The starting design is a 63-residue helical minibinder that lays its first helix against the target, a bacterial nucleotidyl transferase of the AbiEii/AbiGii toxin family, with support from its third helix. All structures here are predictions, and every change in binding is calculated from them rather than measured.

Target sequence: MKTSKQELLKESRMARFHPEILEKVWWLFEILEEISHHPFLQNRVALKGGTALNLFYFNVPRLSVDIDLNYIGSTERSEMLLERPMLEKALEAVFSKIGIVTHRIPKKHAGGKWQLKYPSHLNAQGNLEVDLNYMFRLPIYELERKDSQLVVGHIAKNVLLMNYQEIVAGKLTALLAREASRDLFDSYNLLLNDNLNFNQLRLILCVYGAMSSIDFRTISPDNIAFERKELSQKLIPVLRIDQQQWKNSASFYVERCREKLGNILPFVGQERKFLDCLYGEGKIDASLLTQDPDLIERIQNQPLLKWKAYLALKNQPVS

Starting binder: MSDFDLVDILEDILDKNIDIFRSIVSSSGSDGRRKGIEFLRRVIKENGLDEDLVYYVLSLIDQ

Co-folded model of the target and the binder:
Amino acid sequence: MKTSKQELLKESRMARFHPEILEKVWWLFEILEEISHHPFLQNRVALKGGTALNLFYFNVPRLSVDIDLNYIGSTERSEMLLERPMLEKALEAVFSKIGIVTHRIPKKHAGGKWQLKYPSHLNAQGNLEVDLNYMFRLPIYELERKDSQLVVGHIAKNVLLMNYQEIVAGKLTALLAREASRDLFDSYNLLLNDNLNFNQLRLILCVYGAMSSIDFRTISPDNIAFERKELSQKLIPVLRIDQQQWKNSASFYVERCREKLGNILPFVGQERKFLDCLYGEGKIDASLLTQDPDLIERIQNQPLLKWKAYLALKNQPVS
Amino acid sequence: MSDFDLVDILEDILDKNIDIFRSIVSSSGSDGRRKGIEFLRRVIKENGLDEDLVYYVLSLIDQ
Repeated sequence: MKTSKQELLKESRMARFHPEILEKVWWLFEILEEISHHPFLQNRVALKGGTALNLFYFNVPRLSVDIDLNYIGSTERSEMLLERPMLEKALEAVFSKIGIVTHRIPKKHAGGKWQLKYPSHLNAQGNLEVDLNYMFRLPIYELERKDSQLVVGHIAKNVLLMNYQEIVAGKLTALLAREASRDLFDSYNLLLNDNLNFNQLRLILCVYGAMSSIDFRTISPDNIAFERKELSQKLIPVLRIDQQQWKNSASFYVERCREKLGNILPFVGQERKFLDCLYGEGKIDASLLTQDPDLIERIQNQPLLKWKAYLALKNQPVS
Repeated sequence: MSDFDLVDILEDILDKNIDIFRSIVSSSGSDGRRKGIEFLRRVIKENGLDEDLVYYVLSLIDQ
């Protein structure tokens, strides 16, 4: 169950992973496994982001240590508000149970954030962060349960994840909005993964893009980019040994991502019509994207789409 | 402040004040809605926010 310094150093040498980052992943798996067994938490928080992709769907081509969770226990804000204090207490109880000292960062209104300190084999202590988002409490696609890949002799079992296509949409939206090399790396790998469903992706990328700060009618594959210094500083240090070609070949991967996304972007059909209604008329019309009444209801009720609809009307002359 | 945080604050204002708003609307006759809106504008201002955000809050009520 517990890792040793020798085990960390062995895997560090074999895969060329930094041993401090491997230790973070081991503690991250402990947290996730405790959540998956907790009777209150196990069905109320879902993992997303680069950690879900790299440690659960991919074969650990890079390490990822961000613990990004969505609250998904209730779709109704009033019920979420009632559960929020109990949920945060349960998370803190999980951390305390496994010997982690926590500090709750003064929260933003839509989220929770904890700084974690754990006993380290390598230093006096290590650190992690947990981010919990309450705004994405209404999943569009079905949640998934998965075991992690094996890292330092550890597997996090039966972890609740956001749907793969939803994780993909979030990652692609981030890539198109900023030029982070880890988003480019993850986007290349997710577009090649057998779990990708382009029909589902087309819908979910349109919805997530609409909720973003960018007018997604202006987005094309040409928006994909990276900054080379950021790549050297942020991506290369977390790559497995067999992925080091990224150091000198990142522009090849940019072109591959652009080719794959060219099959979806720019939006020109029903997705463009959905965006035109939203941005131009302040109307959310999910029937342009799907005929499934359950999906229509979930899309129509997204808080950030309602906000975007309001903003579109605010910018119109009053007649 | 992020749109996430702003939306959550405005929804919180709505949740805390919806019953008072509805009471004002129902008890003030033909002026009820106007008086209810003025109440919500004041609450939003007291929270340090732009009073025109009342129109977002109203869009949630009127759904």

The binder's Phe4, Leu6 and Val7 cover a hydrophobic patch formed by the target's Met135, Phe136, Leu304 and Trp307, while Asp8, Glu11 and Asp15 form salt bridges with the target's Arg77. Throughout, residues numbered above 63 belong to the target and the rest to the binder. Each mutant is compared with the parent, the best design so far.

The first mutant is F4Q+D8R+Y55F. Phe4 lies against Met135, Phe136 and Leu304, Asp8 pairs with Arg77, and Tyr55 grazes Tyr310. The modelled interface deteriorates, and the binder cannot be placed reliably. Arg8 may be repelled by Arg77, though the mutations cannot be judged separately.

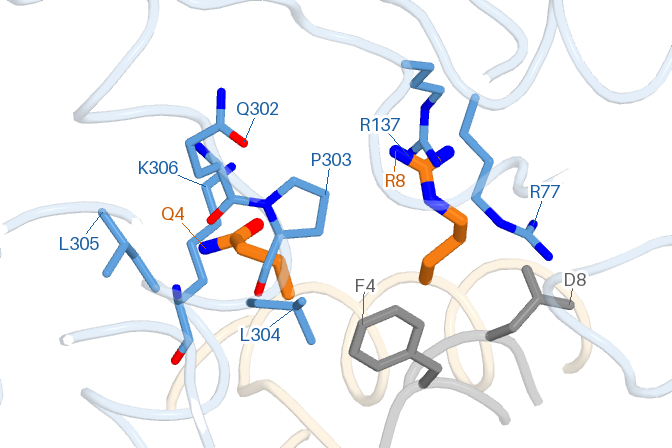
D8R and F4Q overlaid on the parent's pose near Arg77 and Leu304, with old side chains gray, new ones orange and target residues blue. These views use one predicted model apiece and draw its polar contacts as dashes; the text goes by what most predictions agree on, which may be fewer bonds.

D8F replaces the same aspartate, which also touches His109 and Ala110. Computed binding goes up, and this mutant becomes the parent. Phe8 settles among Met80, Leu81, Arg84, Ala110, Tyr134 and Met135. Burying a ring in this largely nonpolar pocket apparently outweighs losing the salt bridges from Asp8, Glu11 and Asp15 to Arg77.

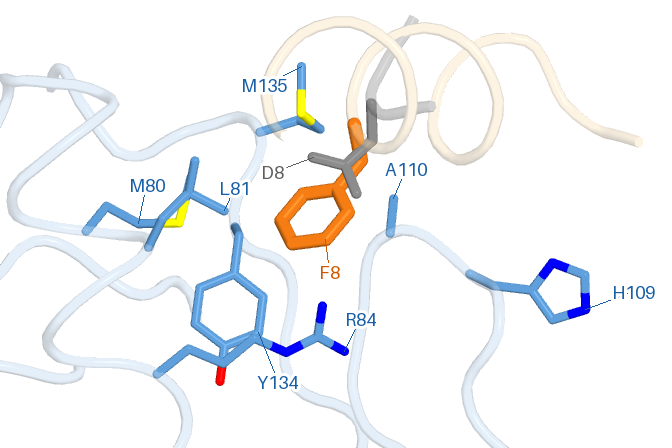
D8F among the target's Met80, Leu81, Tyr134 and Met135.

In L6Y+D50Q+L53S, Leu6 starts out against Trp307, Leu53 against Trp307 and Tyr310, and Asp50 just within reach of Lys314. The calculation disfavors the combination. Tyr6 still meets Trp307, but Gln50 has no lasting partner and Ser53 only skims Tyr310. Thinner cover over the target's aromatic rings is one possible cause.

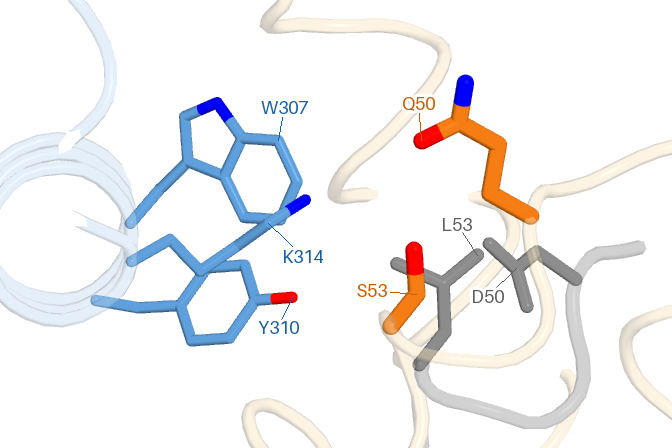
L53S and D50Q near Trp307, Tyr310 and Lys314.

F4Q+D15A+Y56F alters Phe4 on the hydrophobic patch, Asp15 beside Ser78 and Leu81, and Tyr56 against Trp307 and Tyr310. The modelled interface improves greatly, and all three mutations carry forward. Gln4 hydrogen-bonds to Asn133 while still touching Met135 and Leu304, Ala15 meets Arg77, and Phe56 adds Lys306. Glu11 also regains its Arg77 salt bridge and reaches Pro303. No single mutation can claim the gain, but glutamine at position 4 is evidently workable.

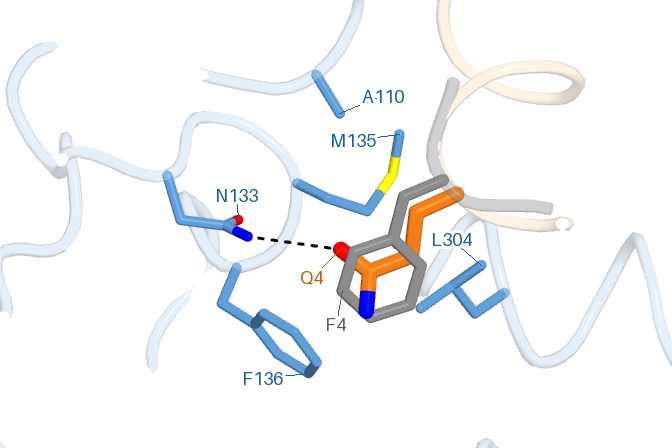
F4Q beside Asn133, Met135 and Leu304.

Next comes D3Q+F8H+L10F. Asp3 hydrogen-bonds to Trp307, Phe8 fills its pocket, and Leu10 brushes Trp307. The set is predicted to be severely damaging, leaving no dependable pose. A polar histidine probably suits the pocket poorly, although the other mutations may contribute.

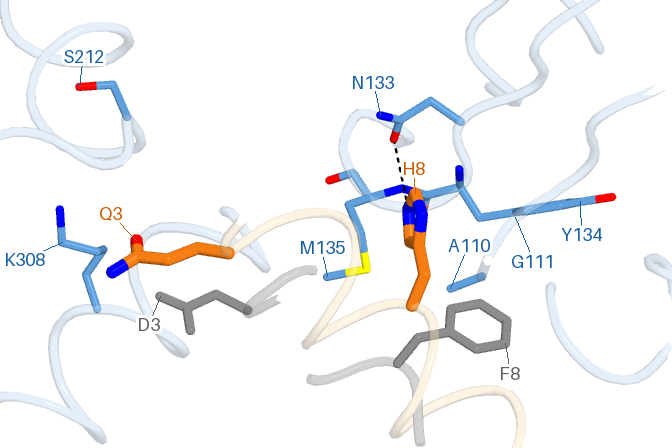
F8H and D3Q with the target's Ala110, Tyr134, Met135 and Lys308.

Q4N+D12Q+F56Y changes Gln4 at Asn133, Met135 and Leu304, Asp12 at Leu81, and Phe56 at Lys306, Trp307 and Tyr310. Computed binding goes down. Gln12 and Tyr56 keep the same neighbours, whereas Asn4 retains only Met135, suggesting that asparagine is too short for this site.

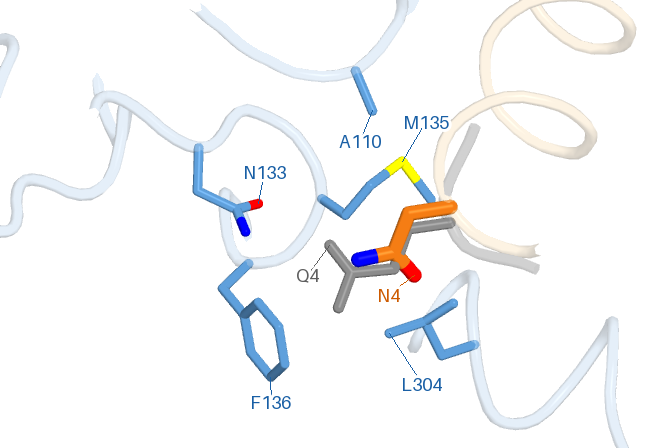
Q4N near Asn133, Met135 and Leu304.

L60Y enlarges a third-helix leucine that makes only glancing contact with Arg77 and Lys306. This is disfavored by the calculation. Tyr60 rests against both residues more fully, so the contacts do not explain the loss.

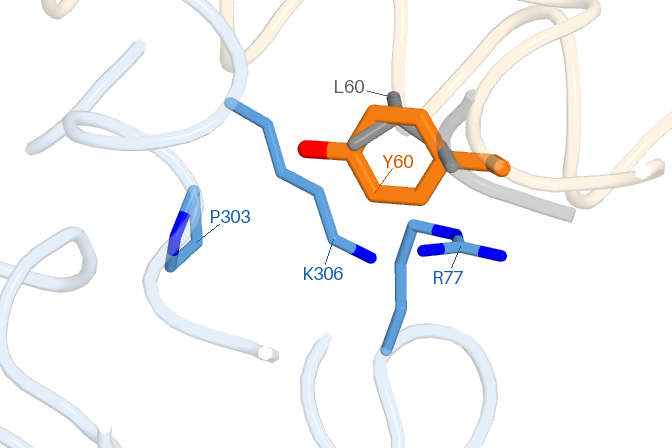
L60Y with Arg77, Pro303 and Lys306.

V7L adds a carbon to the valine nestled among Met135, Leu304 and Trp307. The modelled interface deteriorates sharply. Leu7 keeps those partners and adds Pro303, while Glu11 loses its own contact with that proline. The space seems too tight for the longer side chain.

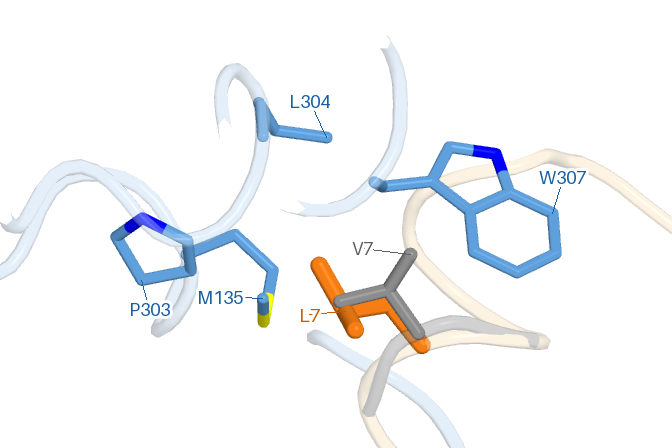
V7L among Met135, Pro303, Leu304 and Trp307.

With D3I, a hydrophobic residue replaces the aspartate that lies against Trp307 and hydrogen-bonds to it. The swap is predicted to be damaging. Ile3 still touches the ring but cannot form the bond, and hydrogen bonds from Asp5 to His109 and Asp52 to Tyr310 also vanish. These polar links probably help hold the current pose.

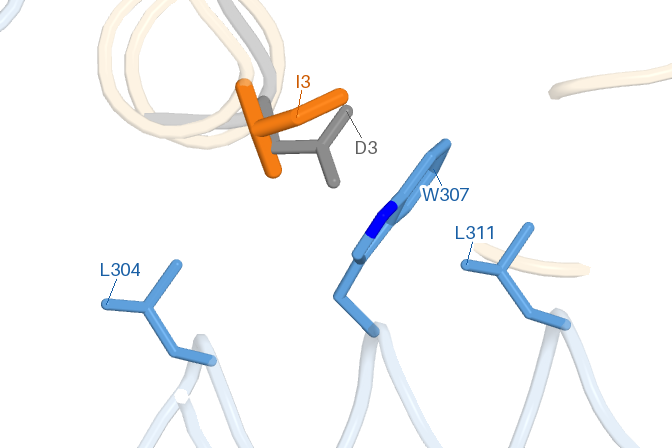
D3I near Leu304, Trp307 and Leu311.

D62Y changes a residue near the binder's C-terminus that has no regular partner on the target. It is predicted to be tolerated, with essentially no change, and the parent stays. Tyr62 finds no partner either, which likely explains the indifference.

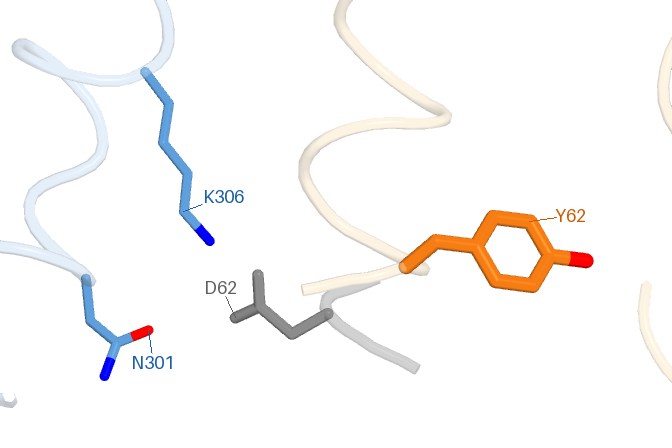
D62Y with the target's Asn301 and Lys306.

Q4I+A15V+I44L involves Gln4, bonded to Asn133 and touching Met135 and Leu304, Ala15 beside Arg77, and Ile44, which is clear of the target. The combination is predicted to be advantageous and becomes the parent. Ile4 keeps the nonpolar contacts without the hydrogen bond, Val15 grazes Lys306, and Leu44 stays out of the interface. The binder also shifts: Asp3 leaves Trp307, Val7 reaches Pro303, and Arg77 engages both Asp12 and the Phe8 backbone. The gain may owe as much to this new seating as to any one side chain.

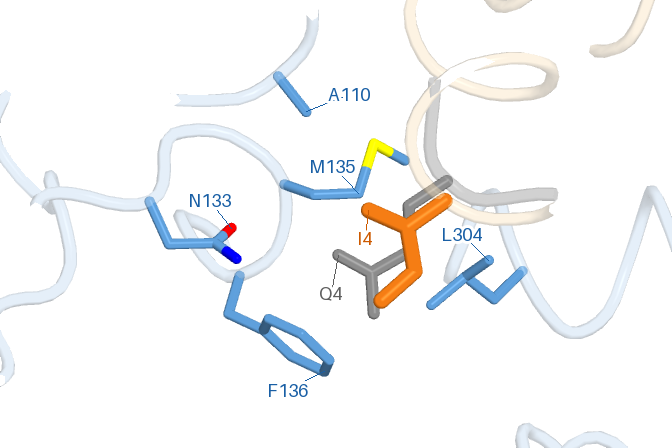
Q4I beside Asn133, Met135 and Leu304.

L6V shortens the leucine resting on Trp307. Computed binding falls steeply. Val6 still touches the ring, but the binder moves, restoring Asp3's bond to Trp307 while Phe8 and Asp12 lose their new links to Arg77 and Leu14 leaves Trp307. Leucine's reach and shape appear to sustain the parent's pose.

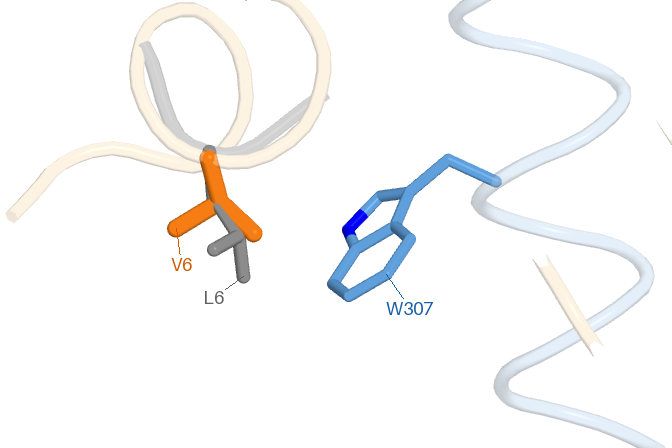
L6V next to Trp307.

M1Y puts a ring on the binder's first residue, which has no consistent contact with the target. The calculation disfavors it. Tyr1 gains a contact with His109, which leaves the decline unexplained.

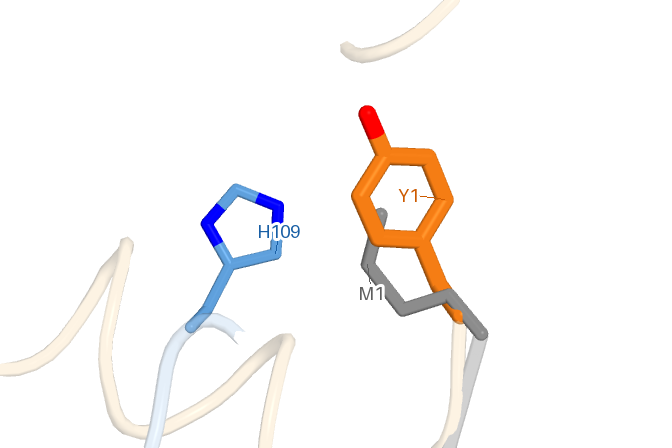
M1Y next to His109.

M1Q+D12I+V25K changes that same free methionine, along with Asp12, paired with Arg77, and Val25, which lies against Leu313 and Gln316. The modelled interface deteriorates badly, and no trustworthy pose emerges. Removing a salt bridge and putting a charge beside Leu313 are both plausible causes.

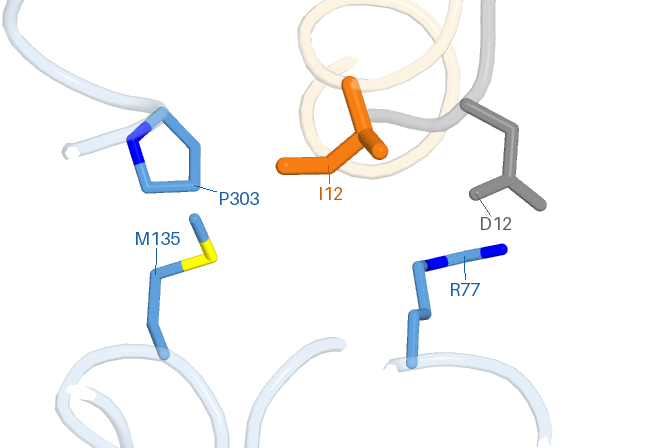
D12I overlaid on the parent's pose, with Arg77, Met135 and Pro303.

Q63M replaces the terminal glutamine, which only brushes Lys314. Computed binding goes down. Met63 has no stable contact, and the binder shifts so that Val7 loses Pro303 and Leu304, the Phe8 backbone releases Arg77, and Asp3 returns to Trp307. The shift may account for the loss, but why this residue prompts it is unclear.

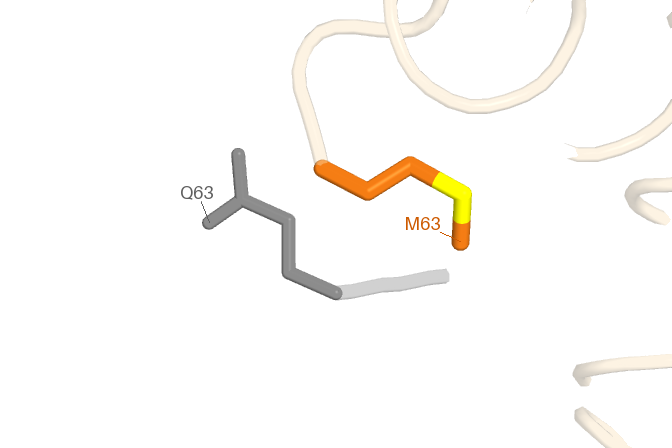
Q63M with the parent overlaid on the new pose, and no target residue near enough to draw.

E11F+V25L+I61F enlarges Glu11, which bridges Arg77 and Arg137, Val25 at Leu313 and Gln316, and Ile61 at Trp307, Tyr310 and Leu313. The trio is predicted to be highly damaging, and the binder's placement becomes uncertain. Phenylalanine cannot balance the arginines' charge, and the other mutations may add crowding.

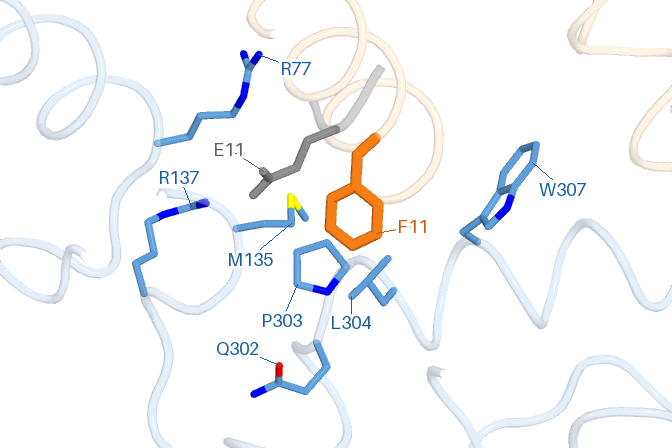
E11F overlaid on the parent's pose, near Arg77, Arg137 and Pro303.

The best design overall is therefore the Q4I+A15V+I44L mutant, which differs from the start by F4I+D8F+D15V+I44L+Y56F. Its interface is confidently modelled, and its predicted binding is far better than the starting design's.

Final binder: MSDIDLVFILEDILVKNIDIFRSIVSSSGSDGRRKGIEFLRRVLKENGLDEDLVYFVLSLIDQ

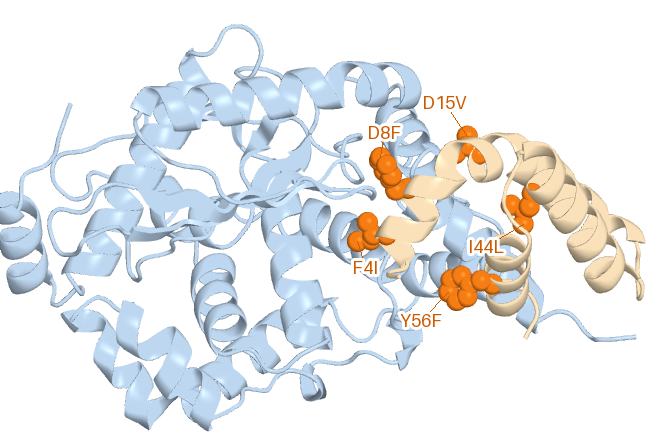
The final complex, with the target pale blue, the binder pale orange and side chains that differ from the start as orange spheres.

For this target, the predictions favor a first helix with closely fitted hydrophobic side chains. Phenylalanine at position 8 fills the pocket by Met80, Leu81 and Met135, valine at 7 fits among Met135, Pro303, Leu304 and Trp307, and leucine at 6 rests on Trp307. Position 4 is more flexible, with isoleucine or glutamine both reaching Met135 and Leu304.

Alongside these, the favored design has acids at 11 and 12, facing Arg77 and, for Glu11, Arg137. Its Leu14, Ile18, Phe21, Val25 and Ile61 extend nonpolar cover along the target helix bearing Trp307, Tyr310 and Leu313, though none was tested alone.

The calculations argue most clearly against lengthening Val7 or shortening Leu6. Combined mutations also caution against polar or charged residues at 8 and hydrophobic ones at 11 or 12. Adding tyrosines at the edges, at 1, 60 or 62, brings no predicted benefit, even when they touch more of the target.